# Side-chain replacements in a minibinder for a guanylate cyclase domain-containing protein

The target is a guanylate cyclase domain-containing protein from Mycobacteriaceae.

Target sequence: MGSAIIDFVCGATSAAVDERLVKTVLFTDIVGSTELLSARGDAHWRRQLDAHDKAVDWLIEKYGGRRAKHTGDGIFALFDGPTKAARCALELVPALATRGIRIRAGVHTGECERRGEEWSGVAVHTGARIGAFAGTGEVLASRTVRDLSAGSGLAFDSLGPQRLKGLPEEVDVYRVTTPGGRTP

Starting binder: DYPGDLRSNDPEERKKKAKRFLEFIEEELKEFKEEGENADLMEVRLYLWMLEFNLPRVDSPELRKKFIEVAREMIEAFREYLSGSFEEMLRRMQ

Every structure and outcome here is a computed view of the interface, not a laboratory measurement.

1. Within the binder, the replacements R45K and M50E together decrease predicted affinity. Both lie on helix 2. Arginine forms salt bridges with target D29 and D73, whereas lysine keeps only the D73 bridge. Glutamate still lies against target H125 and adds hydrogen bonds to it and S120. Either replacement could be responsible, and the starting design remains the incumbent, the best so far.

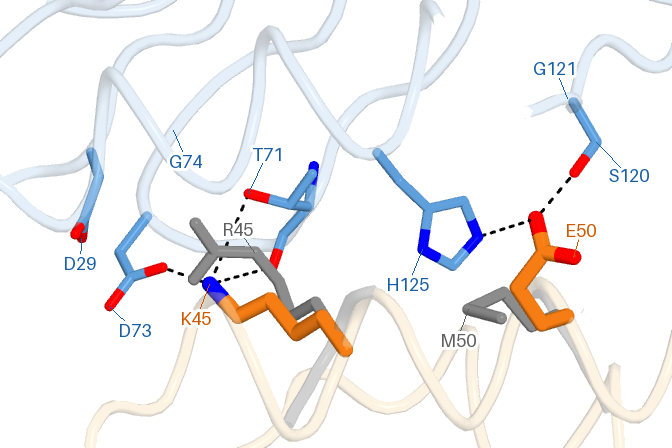
R45K and M50E near target D29, D73, S120 and H125, with old side chains gray, new ones orange and target residues blue. Only one of the repeated predictions is pictured each time, with dashes for its possible hydrogen bonds; some don't hold up in repeat predictions, and the text doesn't count them.

2. Relative to the incumbent, M50A with F53Q is predicted to strongly disfavor complex formation. Binder M50 rests on target H125, while F53 covers the strand residues E113, R115, E118, W119 and S120. The candidate cannot be placed reliably on the target, so lost nonpolar packing is only a plausible explanation.

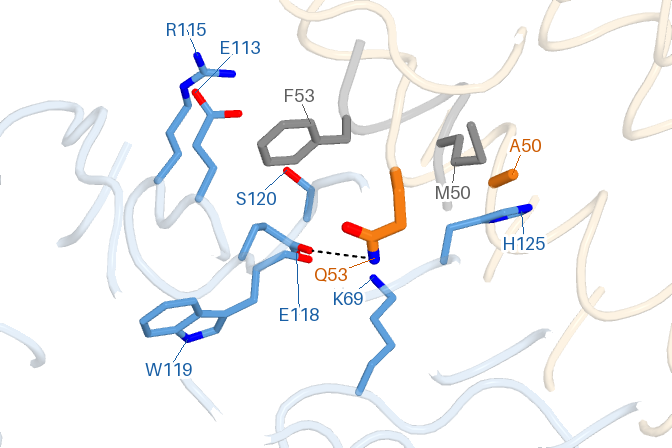
M50A and F53Q with target E113, R115, E118, W119, S120 and H125.

3. For G4F, the computed verdict is an improved binder. Glycine in this early loop makes no consistent contact, but phenylalanine reaches target H125 and G166, probably supplying packing that glycine cannot. Elsewhere, binder E37 gains a backbone hydrogen bond to target T34, and binder E31 loses its salt bridge to target K165. G4F is carried forward.

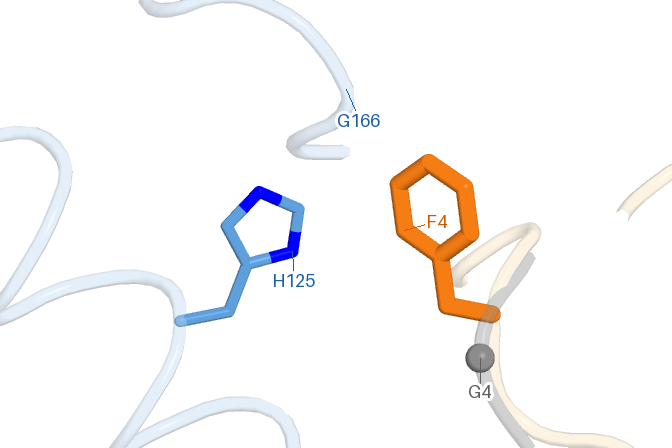
G4F beside target H125 and G166.

4. If Y2F is applied, binding is expected to go down. The loop tyrosine touches target V122, H125 and P168 and hydrogen-bonds to H125. Phenylalanine settles against G121, V122, H125 and L167 but has no hydroxyl to make that bond, which may matter in this background. The incumbent stands.

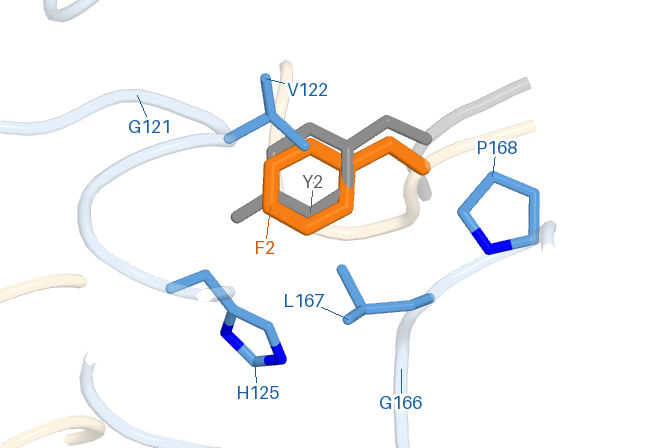
Y2F among target G121, V122, H125, L167 and P168.

5. Edited by Y2F and E43I together, the binder is predicted to bind more strongly. On helix 2, E43 gives up salt bridges with target R129 and K165, and isoleucine packs against A128, R129 and A132. Binder E28 and E31 now pair with target R129 and K165 respectively, while binder F2 touches target V122, L167 and P168. Since Y2F alone is unfavorable, the gain points to I43, at least alongside F2; a nonpolar side chain probably suits this alanine-bearing helix face. Both replacements are carried forward.

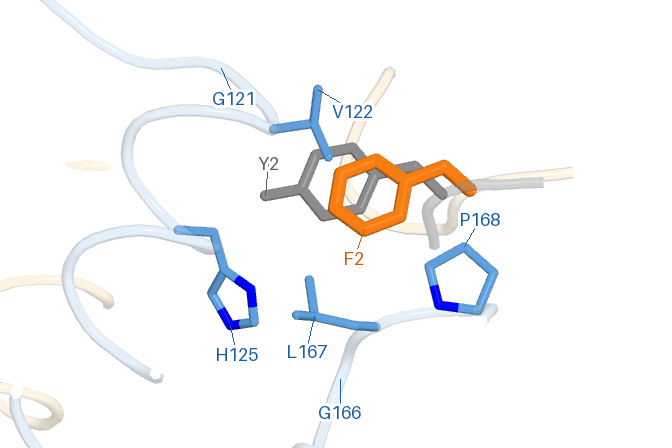
The Y2F replacement of this pair, with target V122, H125, L167 and P168.

6. The R57K replacement does not appreciably alter modelled affinity. On helix 2, lysine preserves the salt bridge with target E113, loses the one with D18 and remains near the positive R115. The D18 bridge therefore seems to contribute little. The incumbent keeps its arginine.

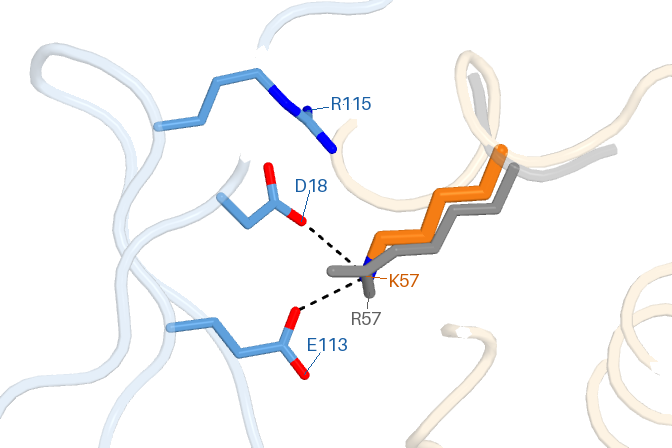
R57K near target D18, E113 and R115.

7. Compared with the incumbent, E31Q with F53D strongly disfavors the predicted complex. On helix 1, glutamine turns a salt bridge with target K165 into a hydrogen bond. Aspartate pairs with target K69 but sits near the negative E118, and it forfeits the broad packing of F53 and its backbone hydrogen bond to target R115. Losing the ring is the likelier cause, although the two effects are not separated.

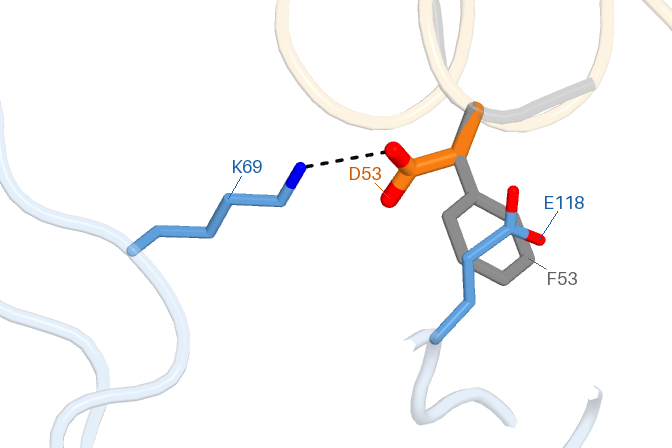
F53D with target K69 and E118, the old binder laid onto the new pose.

8. The candidate carrying D40Y and I43K is computed to be a severely impaired binder. In the incumbent, loop residue D40 pairs with target R104, and I43 lies on target A128, R129 and A132. No dependable bound arrangement emerges for the candidate. Lysine might be repelled by R129, or tyrosine might be too bulky for its site.

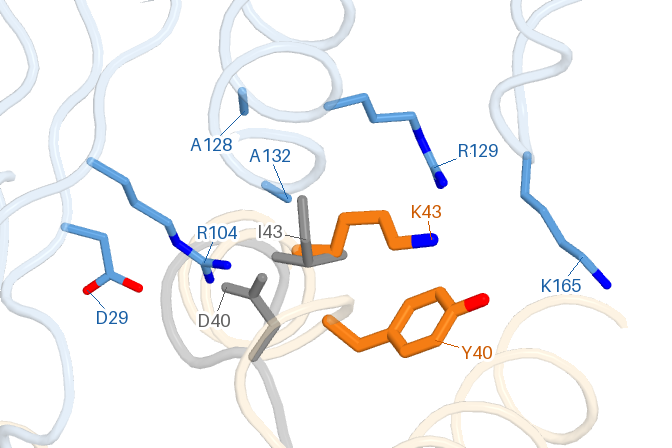
D40Y and I43K with target D29, R104, A128, R129 and A132.

9. If R45E is applied, predicted binding falls steeply. The incumbent's arginine forms a salt bridge with target D29. Glutamate hydrogen-bonds to target T71 but brings a negative charge close to D73, suggesting that this acidic patch resists another carboxylate.

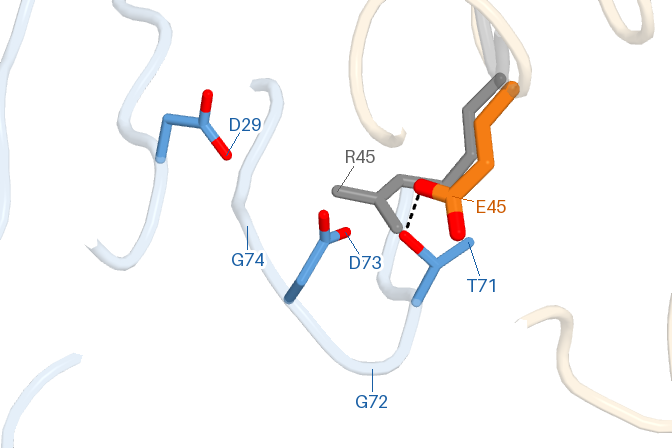
R45E beside target D29, T71 and D73.

10. With R45D, the binder is expected to bind much less strongly. Aspartate touches target T71, the bridge to D29 is again lost, and binder W49 no longer contacts target F76. Both acids fare badly, which implicates charge more than length.

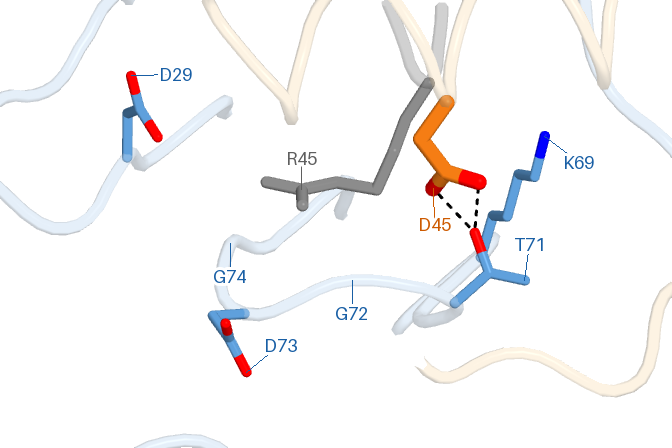
R45D beside target D29, K69, T71 and D73.

11. Within helix 2, L46K greatly decreases predicted affinity. Leucine sits against target H125 and A128, and the lysine candidate has no trustworthy placement. A reasonable inference is that a charged group is costly to bury where leucine packs.

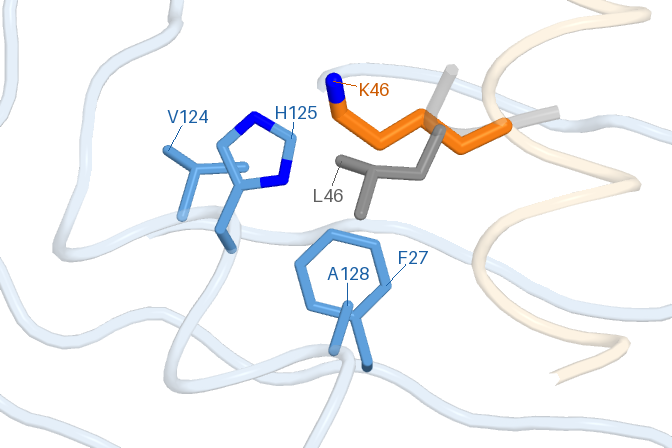
L46K with target F27, V124, H125 and A128.

12. Relative to the incumbent, M42F disfavors the modelled complex. This helix 2 methionine fits against target F27, T28, D29, A128 and G131; phenylalanine loses T28 and G131. Hydrophobicity alone appears insufficient, perhaps because a flexible chain follows this surface better than a rigid ring.

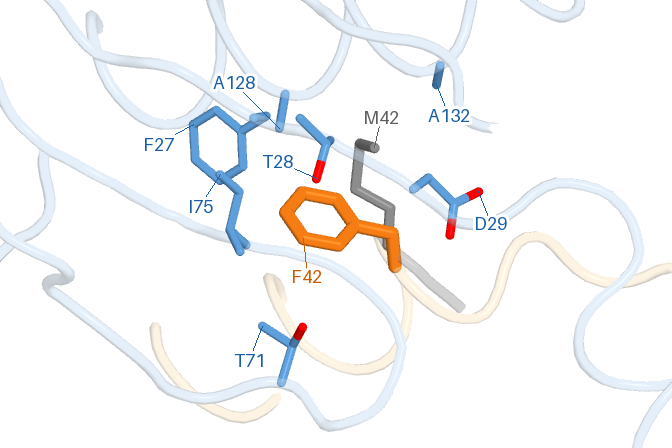
M42F among target F27, T28, D29 and A128.

13. For L46K combined with Y81F, the predicted verdict is a greatly impaired binder. In the incumbent, L46 contacts target H125 and A128, and Y81 on helix 3 contacts target T34 and L37. The candidate's position on the target is uncertain. Because L46K alone causes a large loss, this pair says little about Y81F.

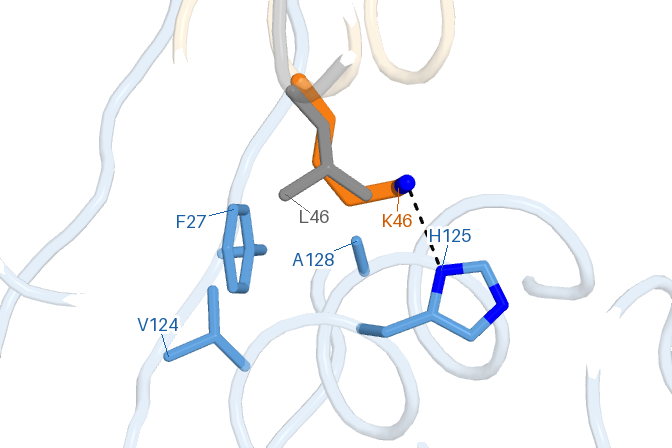
The L46K replacement of this pair, near target F27, V124, H125 and A128.

14. When R45P is applied, computed binding goes down. Proline touches target T71 but cannot form the salt bridge with D29, and it may strain helix 2. The loss is nevertheless smaller than with either acid, consistent with removing the positive charge costing less than reversing it.

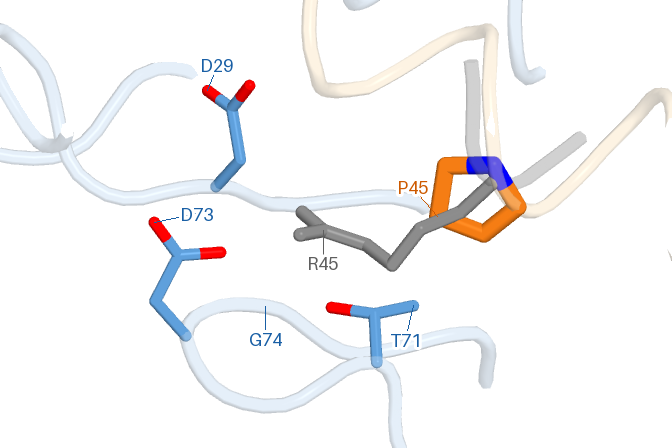
R45P near target D29, T71 and D73.

15. Edited by F2Y and F53D, the binder is predicted to bind far less strongly. The restored tyrosine regains its hydrogen bond to target H125. Aspartate forms salt bridges with target K69 and R115 but lies near E118, and of the ring's packing partners it keeps only S120. Every candidate lacking F53 fares very poorly, which suggests that the ring matters, though each also carries a second replacement.

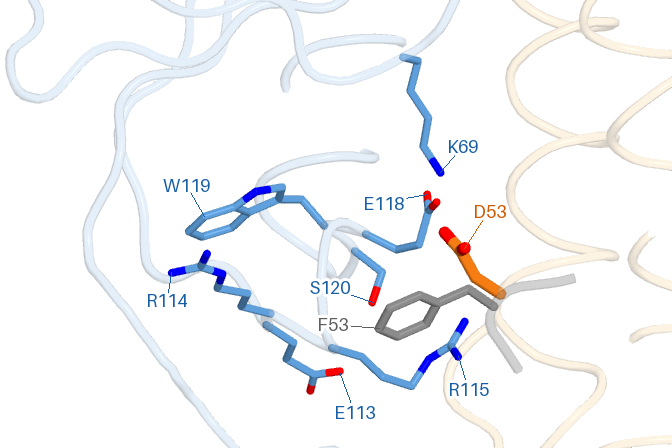
F53D with target K69, R115, E118 and S120.

16. The Y47A replacement decreases the binder's predicted affinity. From helix 2, tyrosine hydrogen-bonds to target H125 and R129, whereas alanine makes no lasting contact. New interactions elsewhere, including a salt bridge from binder R7 to target E113, apparently fail to compensate.

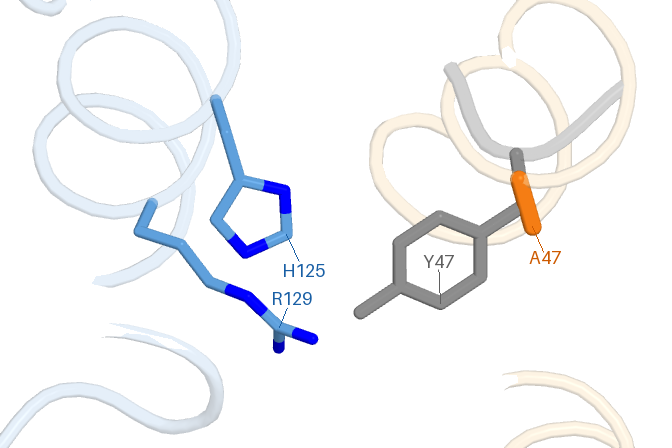
Y47A beside target H125 and R129.

17. Relative to the incumbent, D40N is predicted to favor complex formation. The loop aspartate pairs with target R104 but lies close to the negative D29. Asparagine, similar in size and neutral, gives up the salt bridge and hydrogen-bonds to D29 instead. Relief of repulsion probably outweighs the losses, which include the contacts of binder M42 and R45 with target D29. D40N is carried forward.

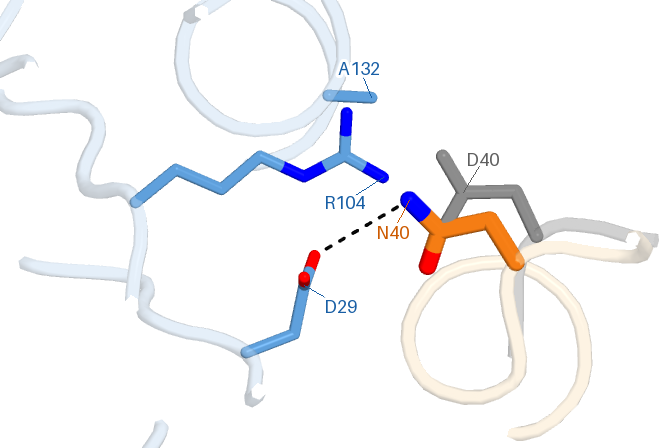
D40N with target D29, R104 and A132.

The best design overall combines Y2F, G4F, D40N and E43I. It is predicted to bind far better than the starting design, and its interface is modelled with confidence.

Final binder: DFPFDLRSNDPEERKKKAKRFLEFIEEELKEFKEEGENANLMIVRLYLWMLEFNLPRVDSPELRKKFIEVAREMIEAFREYLSGSFEEMLRRMQ

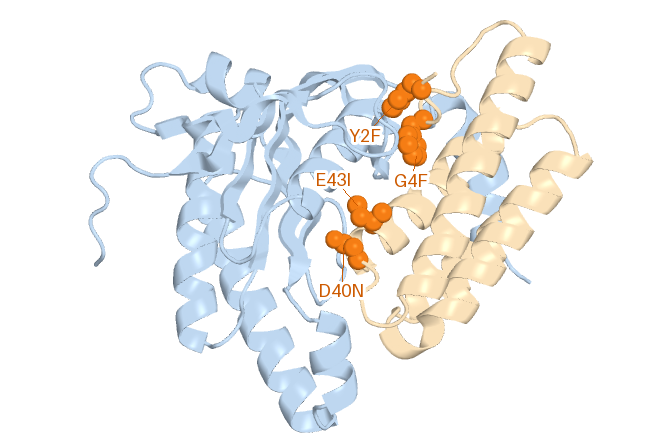
The whole final complex, with the target pale blue, the binder pale orange and side chains that differ from the start as orange spheres.

The predictions favor a binder whose helix 2 presents well-fitted nonpolar side chains: flexible M42 against target F27, I43 against target A128, R129 and A132, L46 against target H125, and probably an aromatic F53 on the target strands around E113 and E118. Binder W49 also packs here, against target K69, T71 and F76, but is untested. In the early loop, F4 adds useful contact with target H125 and G166, while F2 is supported only in company with I43.

Around this packing, the predictions favor polar groups matched to their surroundings: neutral N40 beside target D29, positive R45 beside target D73, and Y47 hydrogen-bonding to target H125 and R129. Binder position 57 accepts arginine or lysine. They disfavor acids or proline at 45, lysine at 46, phenylalanine at 42, alanine at 47 and, on the evidence of paired replacements, polar residues at 53. A salt bridge can be worth surrendering when the replacement packs better or removes a nearby repulsion.